# Designing a minibinder against a bdelloid gluconokinase

The target is gluconokinase from bdelloid rotifers, an enzyme that phosphorylates gluconate. The site centers on a loop running from Q129 to N135. Flanking helices contribute R118, H122, L125 and L126 on one side and P136, A137, E140 and D144 on the other, with H45 and A46 nearby.

Target sequence: MPIVIIGGVTATGKTTTAKKLGDIYNWDYIEADEYHPQANIDKMHAGIALTDEDRLPWLRKLHEQLEKYSSLNQSCIITCSALKKTYRQILLTGTSDPDIKGKLPTEDFYLIMLTLSREELHKRLLQRQTEHFMNPALLESQLDTLELPKNDEDEPHMYIINCDGLTLDDIVHKIQNIVKQ

The binder has 69 residues and faces the site with two helices.

Starting binder: MSEEEEEREARLEELRQRIKALMLAYVALRDLARKIKGTDPEMARRLERRAAGVLALFNETQREFDAVR

This is the structural model for those sequences.
């Protein structure tokens, strides 16, 4: 029963992609940003970068949700920026302890990082906002924080999809091929 | 639509265009600072200070937009 994490910086299309996949497979949809404490939401709105300490309680709450689905043998799809390797480790294991490596349940968990060029990200930022303007410092902070997964011994089942030039259907089909393995 | 509503809508559109221009300026300054940081760190710091000023103006302009809205 797959548990799928759609990652990436703001404006990469995480939510649209996750909702489409959730509709196709009838998976429960989880929006990770809903689990942020209000203090984090206020910082992001003001364009103030979150620290690793700011993110820790948020990541632990998300891990608890993923463990719940895993224990019930239920699938879900979650949108979560998951920008750093340590954040991804906390999502999957509940801890940032570097001695706990390779604990990913490779059969059940998938992380797909969506990427876009800076040019396309900036274009989307400007086009999408007419009434509620996302602080541009948030995007720049996320790009500064981002550590792409390598799908190696430390991060198995973690994939990158470069979305430049791809339609939503293209992206969804790529993810379906990954998860069907 | 009343004259008051027309003036309010025009002001909102003016503020909207200012916000978008400030967003573009901010990202351009940050991108340039990032590109030259390794070769000209003093200029990169100057660009980052200018970007911070642009961001402050973005925040102020967004507050004005929210107040008019």
């Amino acid at each position: 029963m797959p548990i799928v994490i759609i990652g990436g910086v703001t404006a990469t299309g995480k939510t649209t992609t996750a909702k489409k996949l959730g509709d196709i497979y009838n998976w429960d949809y989880i929006e990770a940003d809903e689990y942020h404490p209000q203090a984090n939401i206020d910082k992001m709105h003001a364009g103030i970068a979150l620290t690793d300490e700011d993110r820790l309680p948020w990541l632990r709450k998300l891990h608890e949700q993923l463990e719940k689905y895993s224990s019930l043998n239920q699938s879900c799809i979650i949108t979560c920026s998951a920008l750093k390797k340590t954040y991804r480790q906390i999502l999957l294991t509940g801890t940032s302890d570097p001695d706990i490596k390779g604990k990913l349940p490779t059969e059940d968990f998938y992380l797909i990082m969506l990427t876009l060029s800076r040019e396309e990200l900036h274009k989307r930022l400007l086009q999408r906002q007419t009434e509620h303007f996302m602080n541009p410092a948030l995007l720049e902070s996320q790009l500064d924080t981002l550590e792409l997964p390598k799908n190696d011994e430390d991060e198995p089942h973690m994939y990158i999809i470069n979305c430049d030039g791809l339609t939503l259907d293209d992206i969804v089909h790529k993810i379906q091929n990954i998860v069907k393995q | 639509m009343s004259e008051e509503e027309e003036e309010r809508e025009a002001r909102l559109e003016e503020l909207r265009q200012r916000i978008k221009a400030l967003m573009l300026a901010y990202v351009a300054l940050r991108d340039l600072a990032r590109k030259i940081k390794g070769t000209d760190p003093e200029m990169a710091r100057r660009l980052e200070r200018r970007a911070a000023g642009v961001l402050a103006l973005f925040n102020e302009t967004q507050r004005e937009f929210d107040a008019v809205r």

All structures here are computed, and every verdict on binding is a prediction from a modeled interface, not a measurement. Each design is made from, and compared with, the best one so far, called the reference. Edits always name binder residues.

## 1. I19L

What does I19L, a swap between isomers in helix 1, do to the design?

It scores below the reference. Leucine packs against the target's F133 as isoleucine does, but other contacts shift. Binder R69 gains packing on target E131, while binder R16 loses its hydrogen bond to the T130 backbone, R34 its salt bridge to D144, and F65 its contact with F133. The different branching may disturb the fit around the loop.

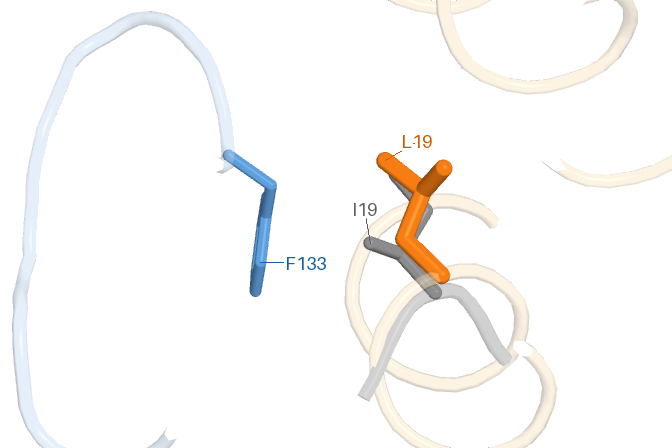
I19L beside target F133, with the old side chain in gray, the new one in orange and target residues in blue. Dashes in these pictures mark polar contacts in a single prediction; the text goes by what most predictions agree on, which may be fewer bonds.

## 2. L24A/V27N/R30E

How does helix 1 respond to L24A/V27N/R30E?

The design scores far below the reference and has no reliable docked structure. In the reference, L24 rests on the target's L126, V27 on H122, and R30 lies along E140 while pairing with D144. The edits reduce nonpolar surface and put a negative charge near two acids. Either could hurt, but their effects cannot be separated.

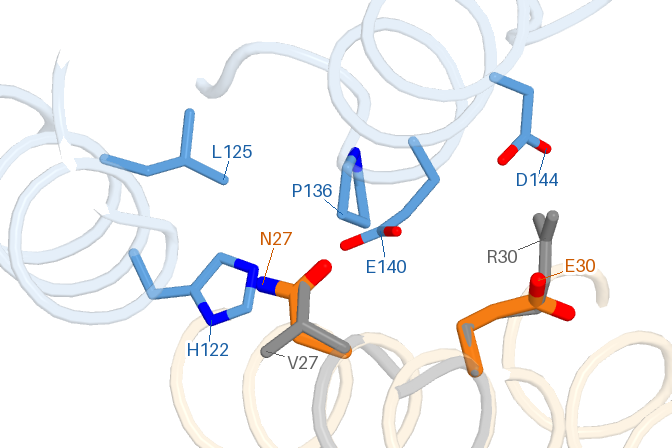
V27N and R30E overlaid on the earlier pose, with target H122, L125, P136, E140 and D144.

## 3. R34A/F58D/F65D

What happens with R34A in helix 1 and F58D/F65D in helix 2?

The result falls far below the reference, and the model cannot place the binder with confidence. Alanine cannot make R34's salt bridges to target E140 and D144. Both phenylalanines pack on target F133, with F58 also reaching N135 and P136, and F65 reaching E131. Burying charged aspartates there is probably costly, though no single edit can be blamed.

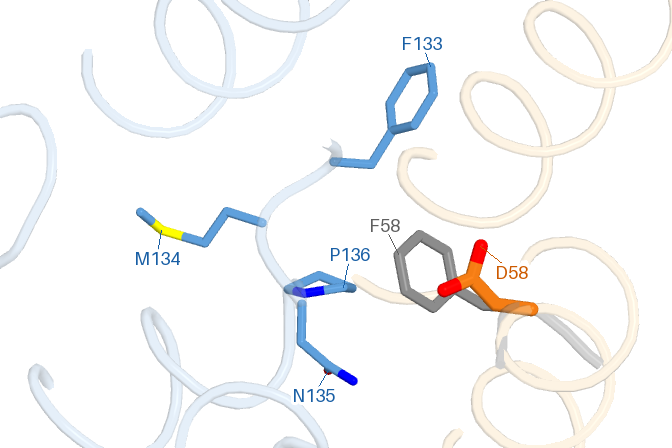
F58D overlaid on the earlier pose, with target F133, M134, N135 and P136.

## 4. R16K/Y26R/F65Y

Where does R16K/Y26R/F65Y, spanning both helices, leave the design?

It lands far below the reference, with its binding position uncertain. R16 normally hydrogen-bonds to the target's T130 backbone and pairs with E131, Y26 covers P136, A137 and E140, and F65 lies on E131 and F133. Lysine and tyrosine resemble the residues they replace, so trading the ring at 26 for a charge is the largest chemical change, though it is not isolated here.

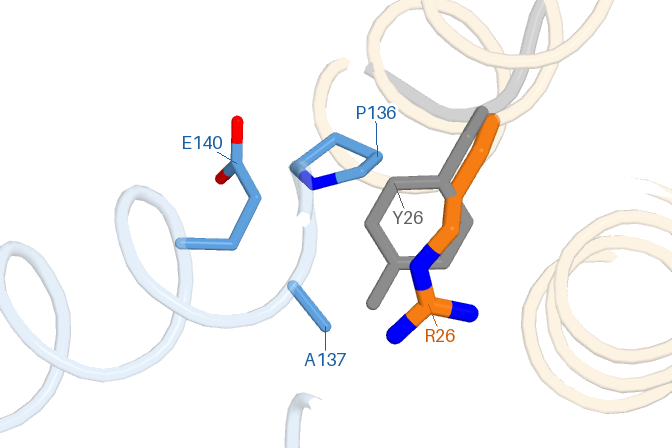
Y26R overlaid on the earlier pose, with target P136, A137 and E140.

## 5. E6R

What comes of E6R, a charge reversal early in helix 1?

It scores about level with the reference, which stays in place. Neither glutamate nor arginine makes a lasting contact with the target, which probably explains why the charge matters so little.

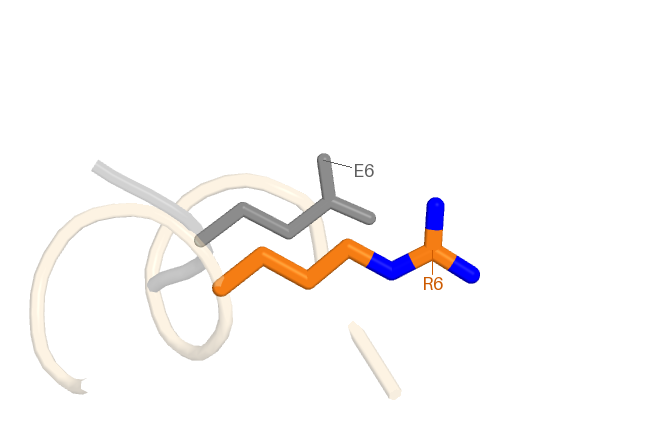
E6R, with no target residue close enough to be drawn.

## 6. M23E/R30G/R34E

How does M23E/R30G/R34E, all in helix 1, compare?

This design scores far below the reference and yields no dependable pose. M23 sits in a nonpolar patch formed by target L125, L126 and P136, an unlikely home for a carboxylate. The other edits remove both arginines that pair with the target's acids, and glycine also tends to destabilize helices. Any of these could contribute.

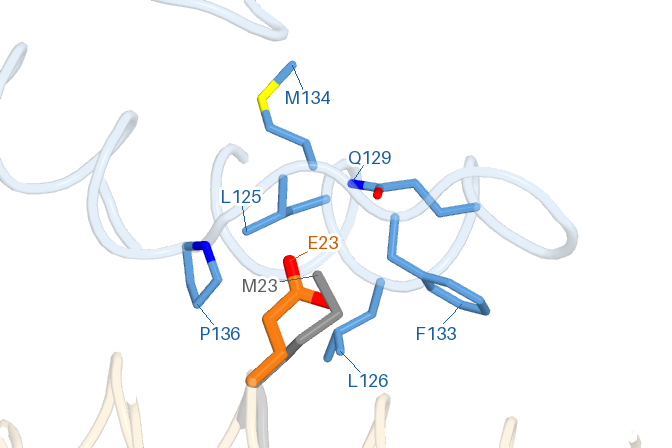
M23E overlaid on the earlier pose, with target L125, L126, Q129, F133, M134 and P136.

## 7. M23F/F58L/Q62K

What is the effect of M23F in helix 1 together with F58L/Q62K in helix 2?

The design scores about the same as the reference and is not kept. F23 retains methionine's contacts with target L125, L126 and P136. L58 holds F133 and P136 but misses N135, and K62 packs on F133 as glutamine does. Binder K20 shifts from F133 to L126, while R16 loses F133 and its T130 hydrogen bond. Positions 23 and 58 appear to accept other large nonpolar residues, at least in this combination.

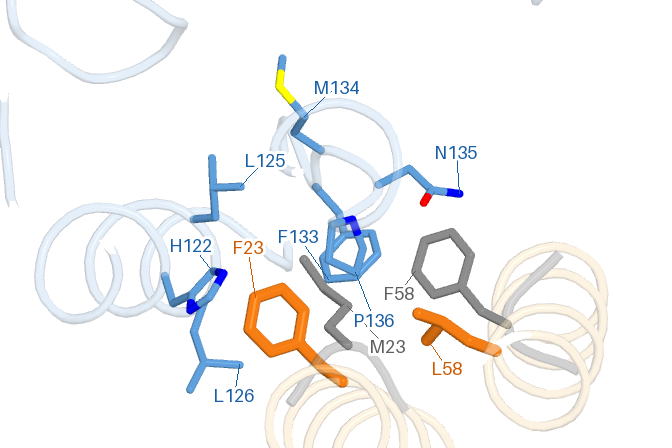
M23F and F58L, with target H122, L125, L126, F133, M134, N135 and P136.

## 8. K20E/R30Y/F58V

How does the binder fare with K20E/R30Y in helix 1 and F58V in helix 2?

It scores far below the reference, and no trustworthy complex emerges. K20 ordinarily packs on target F133, and glutamate offers a shorter nonpolar stretch. Tyrosine cannot reproduce R30's salt bridge to D144, and valine may be too small to fill F58's place against F133, N135 and P136. Their individual costs are unknown.

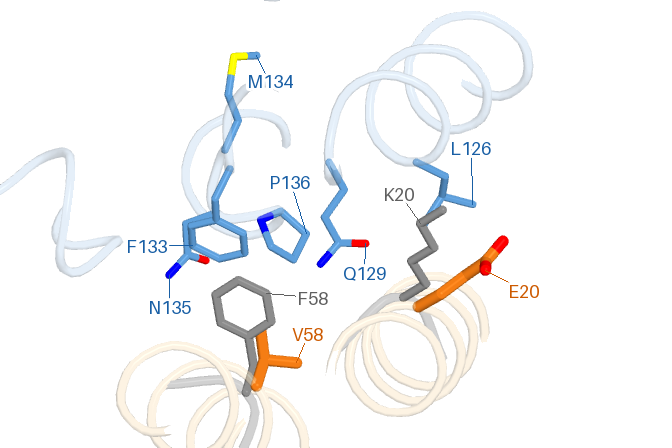
F58V and K20E, with target L126, Q129, F133, M134, N135 and P136.

## 9. L24V/Q62K/R69K

What follows from L24V in helix 1, Q62K in helix 2 and R69K at the C-terminus?

The design scores above the reference and replaces it, so all three edits carry forward. V24 still touches target L126, and K62 still touches F133. K69 keeps the hydrogen bond to the E131 backbone but drops arginine's bond to H132. Binder Y26 also loses its contact with E140, and R34 its salt bridge to D144. These contacts do not explain the gain, and no one edit can take credit.

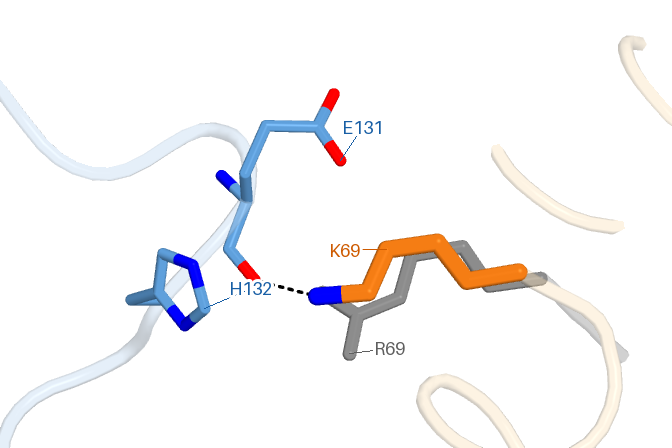
R69K beside target E131 and H132.

## 10. Y26R

What does Y26R do by itself in helix 1?

It drops the design far below the reference, leaving no convincing docked arrangement. Tyrosine lies against the target's P136 and A137, and aromatic rings stack well on proline. Arginine might seem suited to nearby E140, but it probably cannot replace that broad packing surface. This edit alone could account for the outcome of design 4.

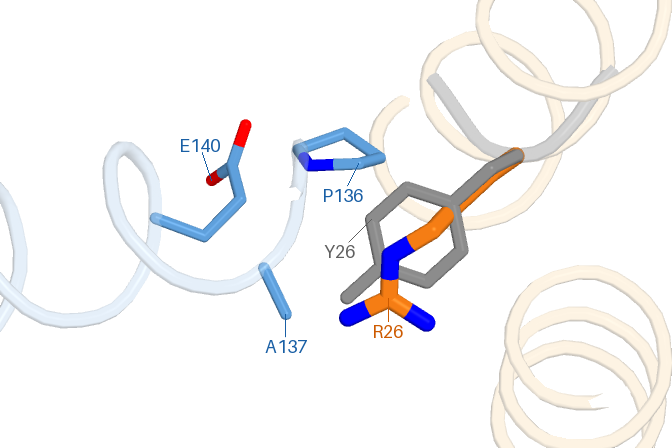
Y26R overlaid on the earlier pose, with target P136, A137 and E140.

## 11. L55N

How does L55N, a nonpolar-to-polar edit in helix 2, turn out?

It scores above the reference and is carried forward. Leucine packs on target P136 and A137, whereas asparagine hydrogen-bonds to N135 and the backbone of A46. An amide can both donate and accept hydrogen bonds, and linking these two stretches of the target appears to be worth more than the lost packing.

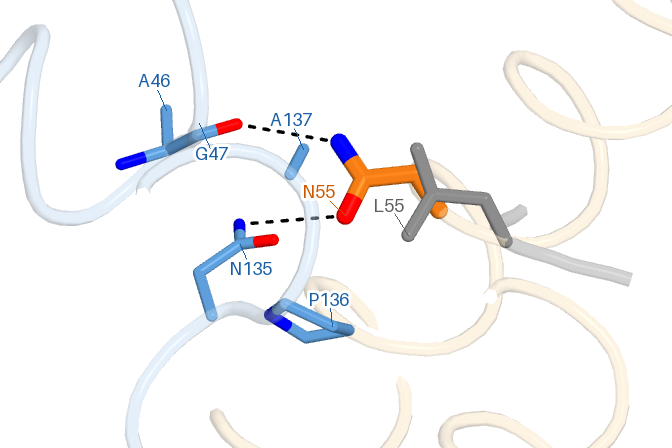
L55N with target A46, G47, N135, P136 and A137.

## 12. R34H

What changes with R34H, late in helix 1?

The design scores roughly even with the reference, so R34 stays. Arginine pairs with target E140 but also sits close to the positively charged R118. Histidine keeps the packing on R118 without either charge interaction, and binder R30 picks up a salt bridge to E140. Binder M23 also trades L125 for F133. The gains and losses plausibly cancel.

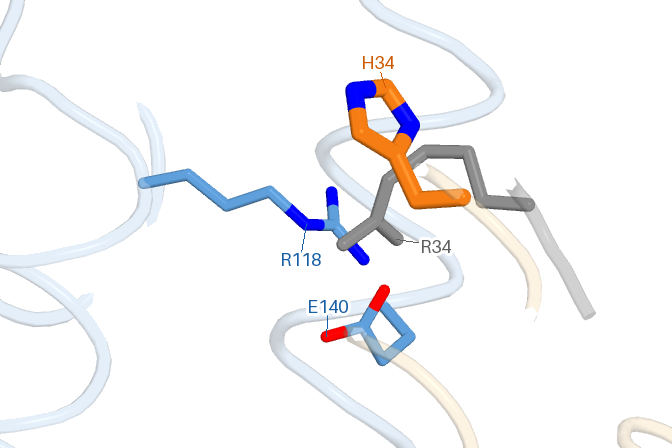
R34H beside target R118 and E140.

## 13. F65M

How does F65M, near the end of helix 2, affect the design?

It scores below the reference. Phenylalanine packs on target E131 and F133, while methionine reaches only F133. Binder R16 also loses its packing on T130 and its salt bridge to E131. The rigid ring may help organize this end of the interface in a way a flexible chain cannot.

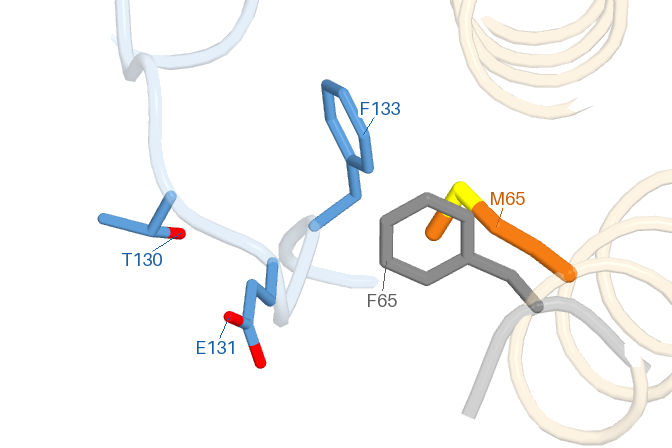
F65M with target T130, E131 and F133.

## 14. V27L

What does V27L, adding one carbon midway along helix 1, bring?

The design scores above the reference and becomes the new one. Valine touches only the target's H122, but leucine also reaches L126, P136 and E140. The longer side chain seems to fill the space between the two target helices, and leucine is generally well suited to a helical backbone.

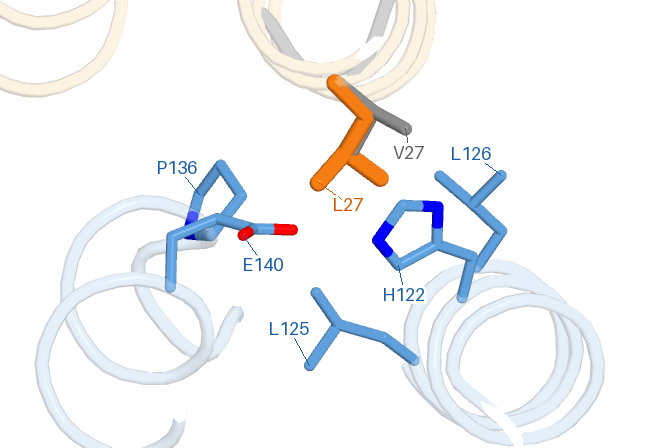
V27L with target H122, L125, L126, P136 and E140.

## 15. L27H

What happens when L27H puts a polar ring at that position?

The result is far below the reference. Histidine hydrogen-bonds to target H122 and E140 and packs on H122 and P136, but loses leucine's packing on L126 and E140. Binder K20 gains contact with L126, while N55 loses its bond to the A46 backbone. The new hydrogen bonds probably fail to repay the cost of burying a polar group where leucine fits.

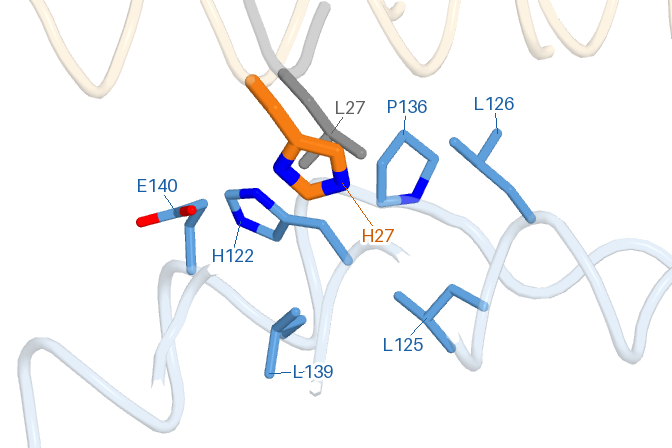
L27H with target H122, L125, L126, P136, L139 and E140.

## 16. I19E

How does I19E, which adds a charge to helix 1, compare?

It scores below the reference. Glutamate keeps isoleucine's contact with target F133, packs on H132, and hydrogen-bonds to H132 and the F133 backbone. Binder M23, F58 and K62 also gain contacts, but R16 lets go of T130 and L27 of L126. Both I19L and I19E cost R16 its T130 hydrogen bond, suggesting that isoleucine's shape supports that arrangement.

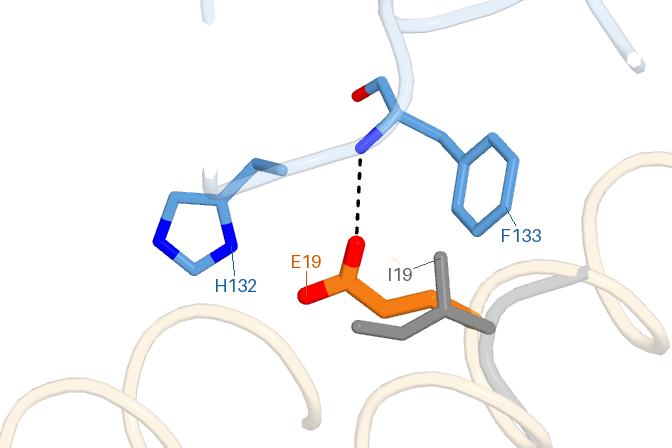
I19E beside target H132 and F133.

## 17. D31Q/N59Y/K69N

Where does the design stand after D31Q in helix 1, N59Y in helix 2 and K69N at the C-terminus?

It scores far below the reference. Q31 removes a negative charge near target E140 and makes no steady contact. Y59 packs on H45, A46 and G47 but gives up asparagine's hydrogen bonds to N135 and the A46 backbone. N69 only grazes E131, losing lysine's backbone bond. Binder N55 also loses its bond to A46, and R16 its packing on T130. The lost hydrogen bonds are a likely cause, though the edits are not tested separately.

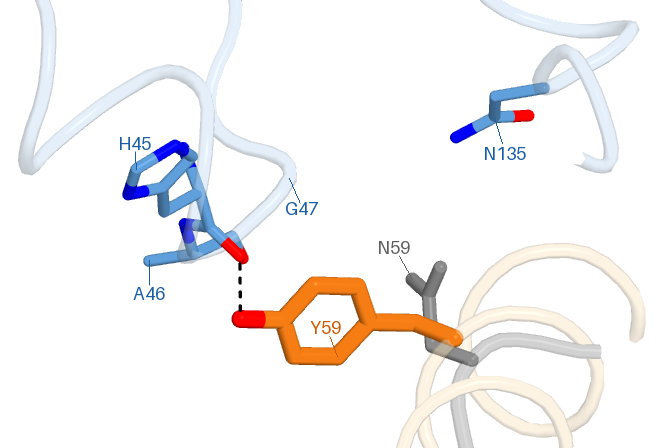
N59Y with target H45, A46, G47 and N135.

## 18. M23Q/D31E/R49E

What results from M23Q/D31E in helix 1 and R49E in helix 2?

The design scores on a par with the reference and is not adopted. Q23 keeps target L125 and P136, loses L126 and adds a hydrogen bond to the M134 backbone, which may offset its polarity. E31 no longer sits close to E140, and position 49 has no steady target contact before or after. Binder N55 gains packing on A137, while K62 loses F133.

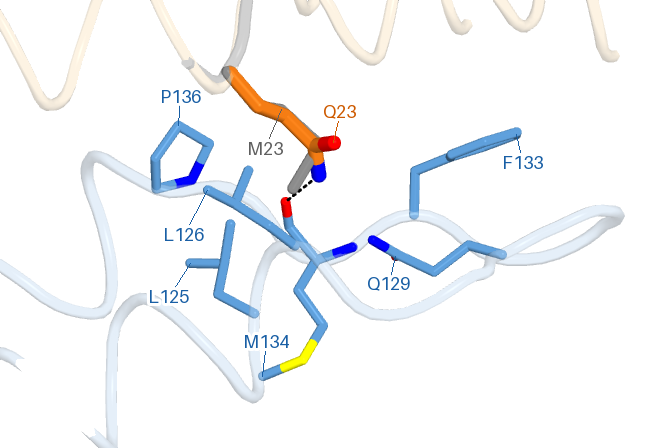
M23Q with target L125, L126, Q129, F133, M134 and P136.

## What this target wants from a binder

The best is design 14, which carries L24V/V27L/L55N/Q62K/R69K. It scores far above the starting binder, and its predicted interface is confident.

Final binder: MSEEEEEREARLEELRQRIKALMVAYLALRDLARKIKGTDPEMARRLERRAAGVNALFNETKREFDAVK

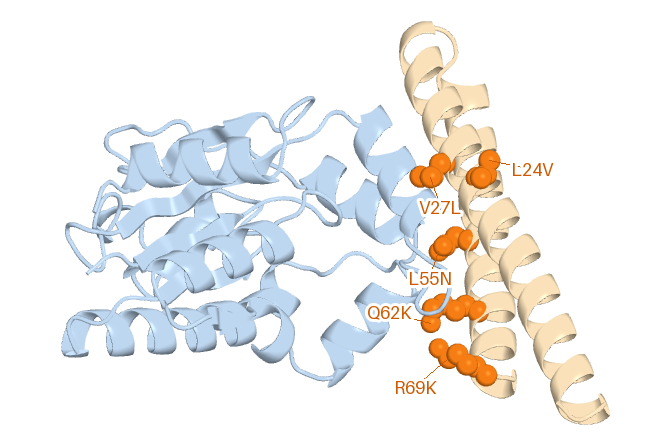
The final complex, with the target in pale blue, the binder in pale orange and side chains that differ from the start as orange spheres.

The predictions favor close packing around the target's F133 and P136. Binder I19, K20, F58, K62 and F65 surround F133, with isoleucine preferred at 19 and phenylalanine at 65. M23, Y26, L27 and F58 cover P136, and V24 touches L126. Tyrosine at 26 and leucine at 27 are the favored choices, while 23 and 58 show some latitude in combined edits.

Around this core, the models favor small amides at 55 and 59 for target N135 and the A46 backbone. Long basic side chains at 16 and 69 hold T130 and E131, and R30 pairs with D144. Position 34 accepts arginine or histidine.

The predictions argue against arginine at 26, histidine at 27, leucine or glutamate at 19, and methionine at 65. Acids at 23, 30, 58 or 65 also look risky, although they appear only alongside other edits. Extra hydrogen bonds seem to help only where they leave the surrounding fit intact.